The target is a Tudor domain-containing protein from Ciona intestinalis.

Target sequence: MSHETLEADTCAIVRVIMLLKDRDFYAHVIKKSTTNFTQDFSLVPEKLLELTKDMKTYYSKNRRMFGPVAPTCGEMFVVIHELTFCRVAVLQLSSFTSIRVKVYLVDYGTTLWLNTDKLLPMVEAFIHLPAQAVHCTNIFEHSIIKKVANMETYAVRVWESLPVVDSPVPLTLLFKISN

Starting binder sequence: MKKITKKEEEKDIEEMYIIEAKIDALAGFVNIKDPEIREKAIEKIDEIEEEIEEVKGDEKVKKRLQRKLEMVKENVN

Predicted starting complex, target first:
């Protein structure tokens, strides 16, 4: 599965979905510039809402038709978390029991431990959407927007990432869009 | 951009650079098709104008930033 991306030296509009330590956060991408610093911003469709609806429909029709699973690290599943169908990747198996796993909600940034009987099998149709949680870091200590707030929407400038696997997307918060 | 923590002058240069990045991005945001986002971007023009006035640094650079912001204002639809 791929993940949502932001291109260096462009602008975007992002919604903060989870604050992390230091200057890091997860965000959803709302709009992207199609070229560097131009007036032409494209809406990133909210395909996550459509995917969530499709998952709800699918697993409701096939409720309790799925047998137990033996998950491995990196394997993908679906879970219901806070009344929402969520795509997950297995991060870790419990060293104490074979029935507990640590999972990462690829569209929300959340990590949690749950029993393996909560895992629903992944369907090929549900893996086409890139993972929607984008790991970002707010650079420049002297940024005019001094404090990132959860569930707020910001205009940002995207900078070049370090050539390190899984490095957060470096960005500068330009101004707040949301109320 | 160089990371230098010793001097107030370097902080002032960084602040001017960030203000310029805001103005450059604002040119796109004030004409974005989404009216809610467009309206919020337009509301920021006055705030950025005050940021230009308050930033310490070279008066030639501040005048350049002001001219860029005026061009953004002139291009609002």
């Amino acid at each position: 599965m791929s993940h949502e991306t932001l291109e260096a030296d462009t602008c975007a509009i992002v919604r903060v979905i989870m604050l992390l330590k230091d200057r890091d956060f997860y965000a959803h991408v709302i709009k992207k510039s199609t070229t560097n610093f131009t007036q032409d911003f494209s809406l990133v469709p909210e395909k996550l809402l459509e995917l969530t609806k499709d998952m709800k429909t699918y697993y409701s029709k096939n409720r309790r038709m799925f047998g137990p699973v033996a998950p491995t690290c990196g394997e993908m599943f679906v879970v219901i978390h806070e009344l929402t169908f969520c795509r997950v990747a297995v991060l870790q198996l419990s060293s104490f029991t074979s029935i507990r796993v640590k999972v990462y909600l690829v569209d929300y940034g959340t990590t949690l431990w749950l029993n393996t009987d909560k895992l629903l099998p992944m369907v090929e149709a549900f893996i086409h959407l890139p993972a929607q949680a984008v790991h970002c870091t707010n650079i420049f200590e002297h940024s005019i927007i001094k404090k990132v707030a959860n569930m707020e929407t910001y205009a940002v400038r995207v900078w070049e990432s370090l050539p390190v696997v899984d490095s957060p997307v470096p960005l500068t918060l330009l101004f707040k869009i949301s109320n | 951009m160089k990371k230098i923590t010793k001097k107030e002058e370097e902080k002032d240069i960084e602040e001017m650079y960030i203000i310029e990045a805001k103005i450059d991005a604002l040119a796109g945001f004030v004409n974005i098709k989404d009216p809610e986002i467009r309206e919020k971007a337009i509301e920021k023009i006055d705030e950025i104008e005050e940021e230009i006035e308050e930033v310490k640094g070279d008066e030639k650079v501040k005048k350049r930033l002001q001219r860029k912001l005026e061009m953004v204002k002139e291009n609002v639809n």

All structures and changes in binding described here were computed, not measured.

The first step edited the binder with Glu14→Met + Phe29→Thr + Ile37→Val, and the variant was predicted to bind more weakly. It had no reliable pose, so the start remained the working design. Phe29 had lain against target Cys11, Ile13, Phe41, Ala155 and Phe175, a largely nonpolar patch that a small threonine would probably cover poorly.

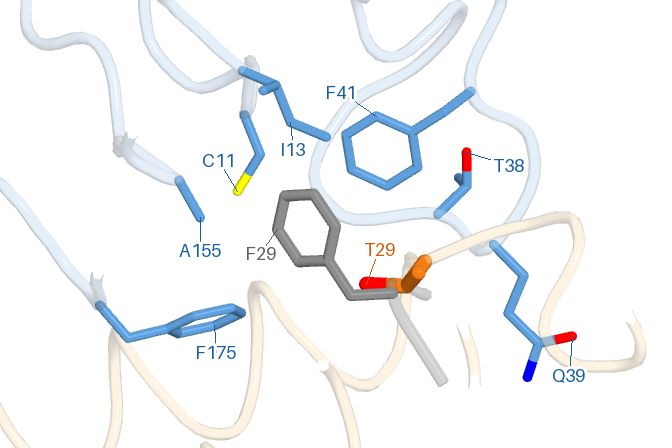
Phe29→Thr, overlaid on the earlier pose near target Cys11, Ile13 and Phe175, with the old side chain gray, the new one orange and target residues blue. Throughout, dashed lines are the polar contacts of just the one model drawn; the discussion ignores those that don't recur across predictions.

With Gly28→Ser + Asp34→Gln + Lys40→Leu, predicted binding dropped, and the edits were discarded. Lys40 had rested on target Ile177 and hydrogen-bonded to Asn179, a bond leucine's side chain cannot make. The variant's placement was too uncertain to confirm a cause.

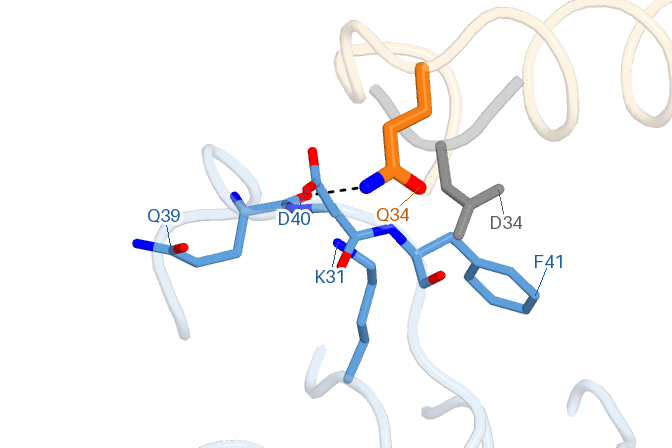
Asp34→Gln near target Lys31, Asp40 and Phe41.

Tyr17→Phe + Ile37→Arg + Lys44→Arg seemed to hurt in the prediction and was set aside. Again no dependable pose emerged. Ile37 had touched target Ile13, Lys31 and Ile177, where arginine would bring a positive charge among nonpolar groups and a lysine.

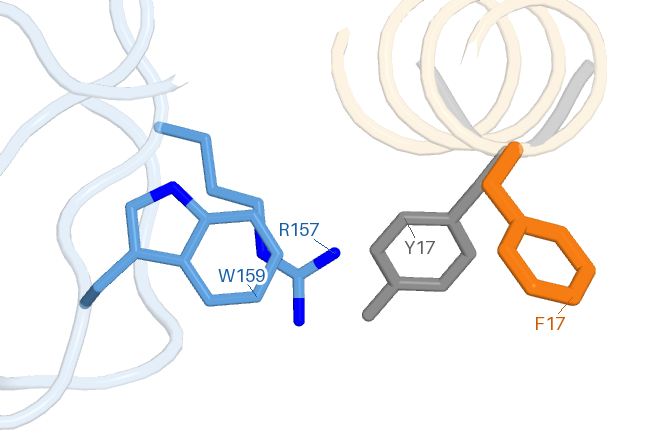
Tyr17→Phe, overlaid on the earlier pose beside target Arg157 and Trp159.

For Glu14→Gln + Ile18→Gln + Phe29→Trp, predicted affinity fell below the working design's, which stood. The edits made binder position 18 polar beside target Phe140 and enlarged the ring at 29, but without a trustworthy pose neither could be blamed.

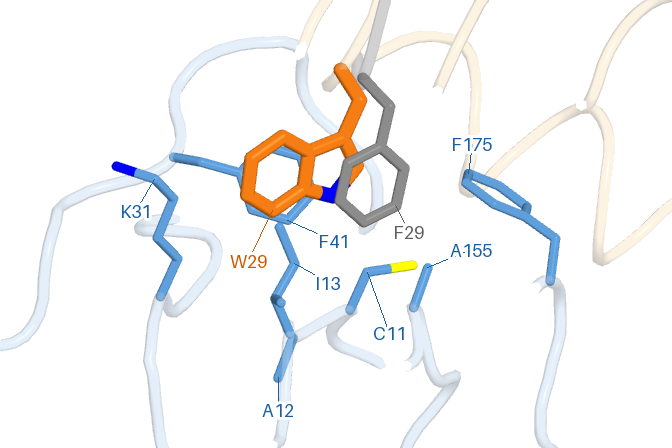
Phe29→Trp, overlaid on the earlier pose near target Cys11, Ile13 and Phe175.

The Ala25→Leu + Leu26→Ala + Asp34→Gly variant was expected to bind more weakly and was not kept. Its position on the target was unresolved. Leucine might have crowded target Cys11 and Leu174, which Ala25 had only grazed, while shortening Leu26 probably withdrew cover from target Phe175.

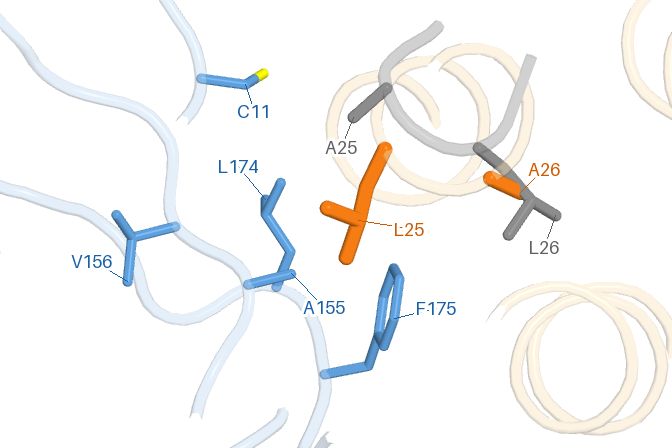
Ala25→Leu + Leu26→Ala, overlaid on the earlier pose near target Cys11, Leu174 and Phe175.

After Lys11→Phe + Leu26→His + Ile32→Leu, modelled binding declined, leaving the start in place. The original residues had met target His142, Phe175 and Lys31, respectively. Polar histidine may have suited Phe175 less than leucine did, though this variant also lacked a credible pose.

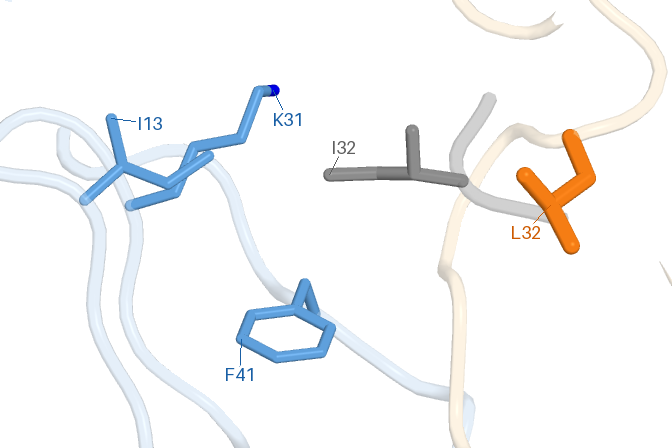
Ile32→Leu, overlaid on the earlier pose near target Ile13, Lys31 and Phe41.

Ala21→Asn + Lys22→Met + Ala25→Gly helped greatly in the prediction and became the working design. In the binder's first helix, Asn21 hydrogen-bonded to target Arg157, which alanine had only brushed. Met22 kept lysine's contact with target Leu174 and added Ile144, a sensible setting for an uncharged, flexible chain.

The pose shifted, perhaps eased by the missing methyl group at 25. Binder Asp24 gained a salt bridge to target Arg157, while binder Ile37 left target Ile13 and Lys31. No single edit could claim the gain.

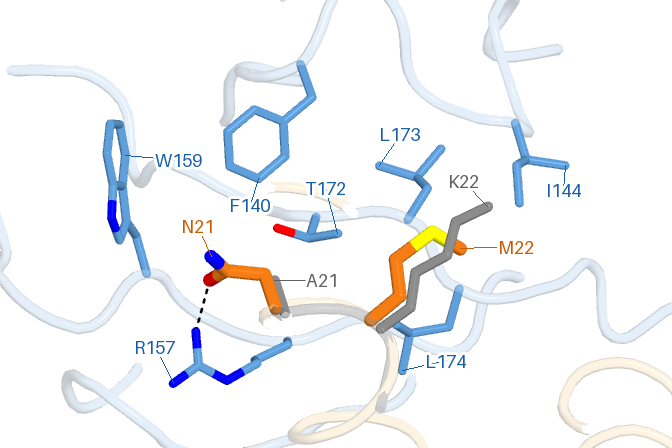
Ala21→Asn + Lys22→Met near target Ile144, Arg157 and Leu174, with the old binder laid onto the new pose.

For Glu14→Tyr + Glu47→Asp, predicted affinity roughly matched the working design's, and neither edit was retained. Tyr14 reached target Phe140, whereas glutamate had no stable partner in this pose, and Asp47 lost a faint contact with target Ile144. The added aromatic contact brought no evident net benefit.

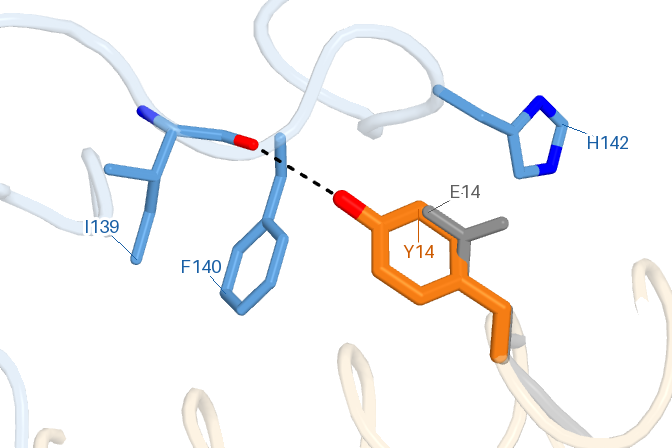
Glu14→Tyr near target Ile139, Phe140 and His142.

Glu14→Tyr + Glu15→Asn + Glu49→Phe was predicted to bind little differently and was passed over. Tyr14 again met target Phe140, and Asn15 gained a hydrogen bond to target His142, but binder Lys44 lost target Ile144. Phe49, like the glutamate before it, made no lasting contact.

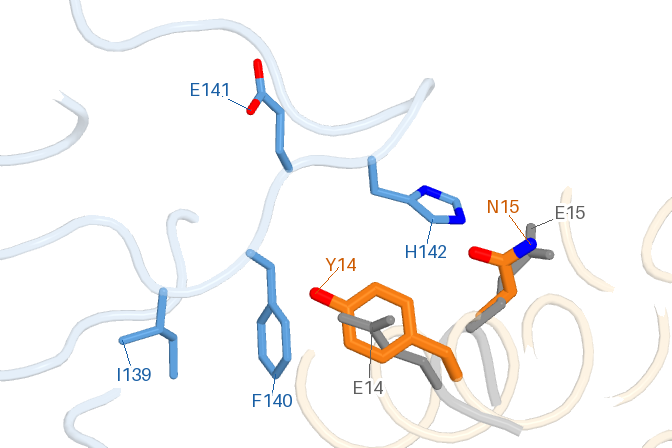
Glu14→Tyr + Glu15→Asn near target Phe140, Glu141 and His142.

With Met22→Ser + Gly28→Pro + Glu51→His, computed binding dropped, and the working design stood. Serine lost methionine's contact with target Ile144 and scarcely reached Leu174, plausibly leaving that surface underfilled. Pro28 gained contact with target Cys11 and Phe37, although proline can strain a helix. His51 preserved contact with target Ile144.

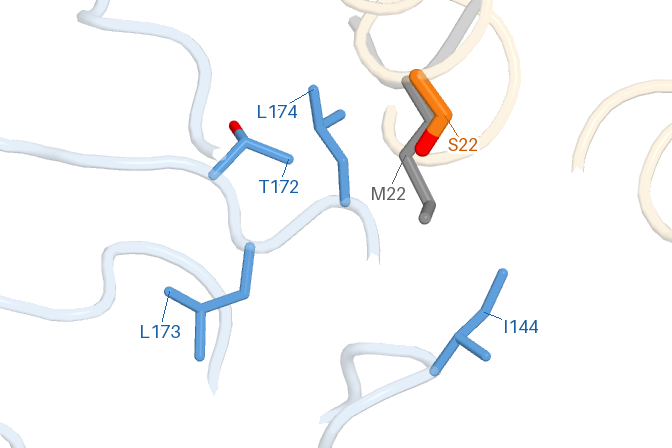
Met22→Ser near target Ile144, Thr172 and Leu174.

Tyr17→Arg + Gly28→Val appeared to help in the prediction, and both edits were carried forward. Arg17 still lay along target Trp159 and added a salt bridge to Glu160, using both its hydrocarbon stem and its charged tip. Val28 settled against target Cys11 and Phe37, which glycine had hardly reached. Binder Ile18 gained target Ile139 and Trp159 while leaving His142. Together these gains apparently outweighed the loss of the bonds from binder Asn21 and Asp24 to target Arg157.

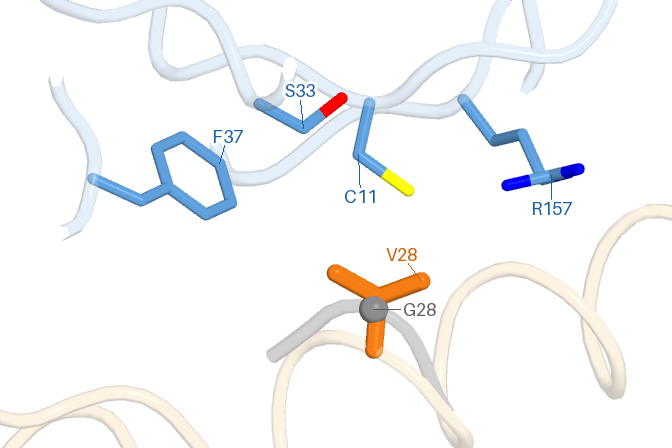
Gly28→Val near target Cys11 and Phe37.

For Ile18→Met + Phe29→Tyr + Ile32→Asp, predicted affinity decreased, and the variant was abandoned. Met18 kept isoleucine's partners, and Tyr29 added hydrogen bonds to the backbone of target Ala12 and Val156. However, binder positions 28, 29 and 32 all lost target Phe37, and binder Leu26 lost target Phe175. The new polar bonds probably did not repay that nonpolar loss.

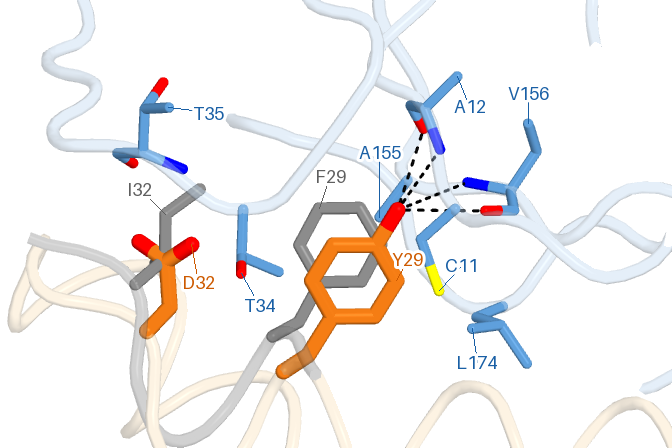
Phe29→Tyr + Ile32→Asp near target Ala12, Thr35 and Val156.

The Lys40→Asp + Ala41→Ser + Lys44→Arg variant was expected to bind about as well and was not adopted. All these second-helix positions stayed against target Phe175. Asp40 traded target Ile177 for hydrogen bonds to Ser178, and Arg44 added target Ile145 and a bond to the Leu174 backbone. Such bonds compete with water, which may explain their lack of net effect.

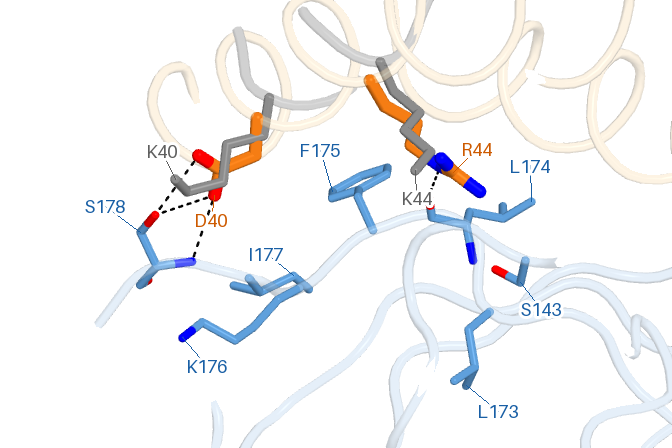
Lys44→Arg + Lys40→Asp near target Leu174, Phe175 and Ser178.

After Asn21→Ser + Val28→Pro, modelled binding fell, so both edits were dropped. Serine hydrogen-bonded to target Arg157 and Thr172 but lost asparagine's bond to the Val158 backbone, and binder Arg17 slipped off target Trp159. Proline kept valine's partners, so any cost at 28 may have come from its effect on the helix.

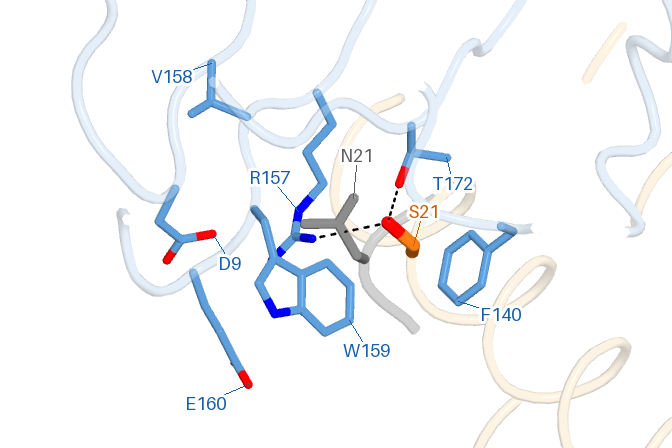
Asn21→Ser near target Arg157, Val158 and Thr172.

Glu15→Asn + Ile32→Val seemed to do little in the prediction and was left behind. Asn15 remained against target Phe140, and Val32, in the binder's loop, still met target Phe37. A slightly smaller nonpolar side chain apparently sufficed there.

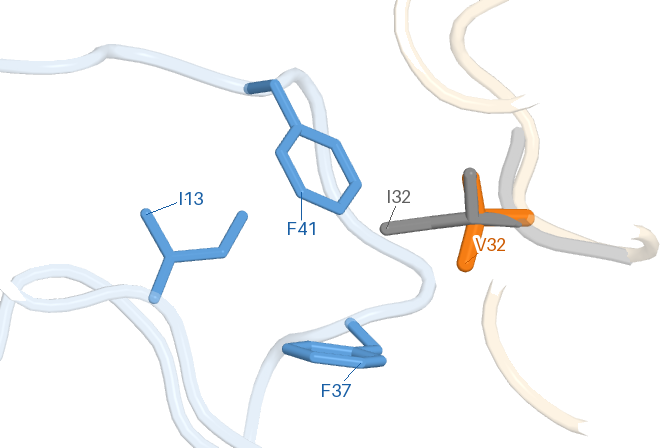
Ile32→Val near target Ile13, Phe37 and Phe41.

For Asp34→Arg + Lys40→Met + Lys44→Gln, predicted affinity was about level, and the working design was unchanged. The replacements kept their contacts with target Phe41, Leu174, Phe175 and Ile177, while Arg34 and Gln44 added hydrogen bonds to the target backbone. These positions seemed tolerant of quite different charges.

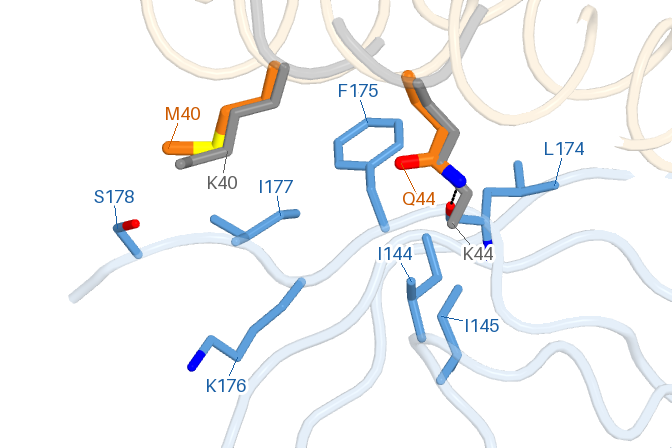
Lys40→Met + Lys44→Gln near target Leu174, Phe175 and Ile177.

The Glu14→Tyr + Lys44→Ala + Glu51→Leu variant was predicted to bind more strongly and became the working design. Tyr14 gave a previously unengaged position a contact with target Trp159, rather than the Phe140 it had met in earlier steps. Leu51 replaced a charge against target Phe140 and Ile144 with hydrocarbon and also reached His142. Ala44 kept target Phe175 but gave up Leu174, and binder Asn21 lost its bond to target Thr172. Better nonpolar coverage was a plausible cause, though the edits were not separated.

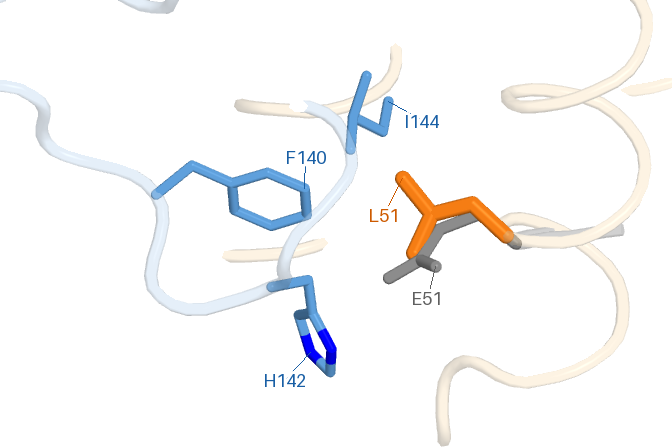
Glu51→Leu near target Phe140, His142 and Ile144.

This design was the best overall, with a confidently modelled interface and far stronger predicted binding than the start.

Final binder sequence: MKKITKKEEEKDIYEMRIIENMIDGLAVFVNIKDPEIREKAIEAIDEIEELIEEVKGDEKVKKRLQRKLEMVKENVN

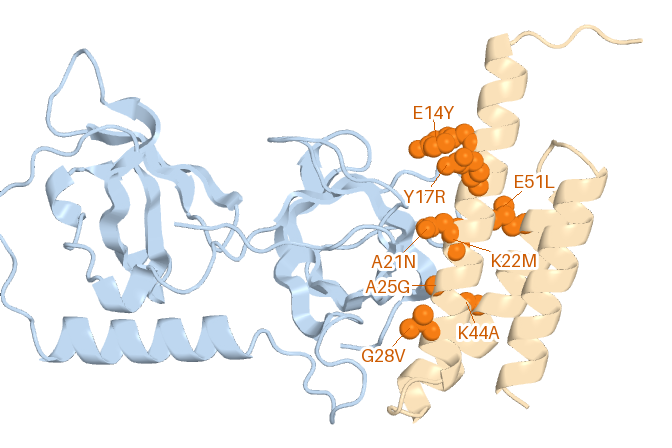
The final complex, with the target pale blue, the binder pale orange and side chains that differ from the start as orange spheres.

The predictions favored broad nonpolar coverage of this target. Binder Phe29 spanned target Cys11, Ile13, Phe37, Ala155, Leu174 and Phe175, with Val28 and Ile32 also on Phe37, and Leu26 and Ile37 on Phe175. Binder Ile18, Met22 and Leu51 covered the target region around Phe140 and Ile144. Target Trp159 was best served by binder Tyr14, Arg17 and Asn21, with the arginine also pairing with target Glu160 and the asparagine bonding to the target Val158 backbone. Glycine at binder position 25 accompanied the largest gain.

The predictions disfavored variants with proline at binder position 28, serine at 21 or 22, aspartate at 32, or replacements for Leu26 or Phe29, although every such edit came with others. Binder positions 15, 34, 40 and 44 were more permissive, and extra hydrogen bonds there brought no clear predicted gain.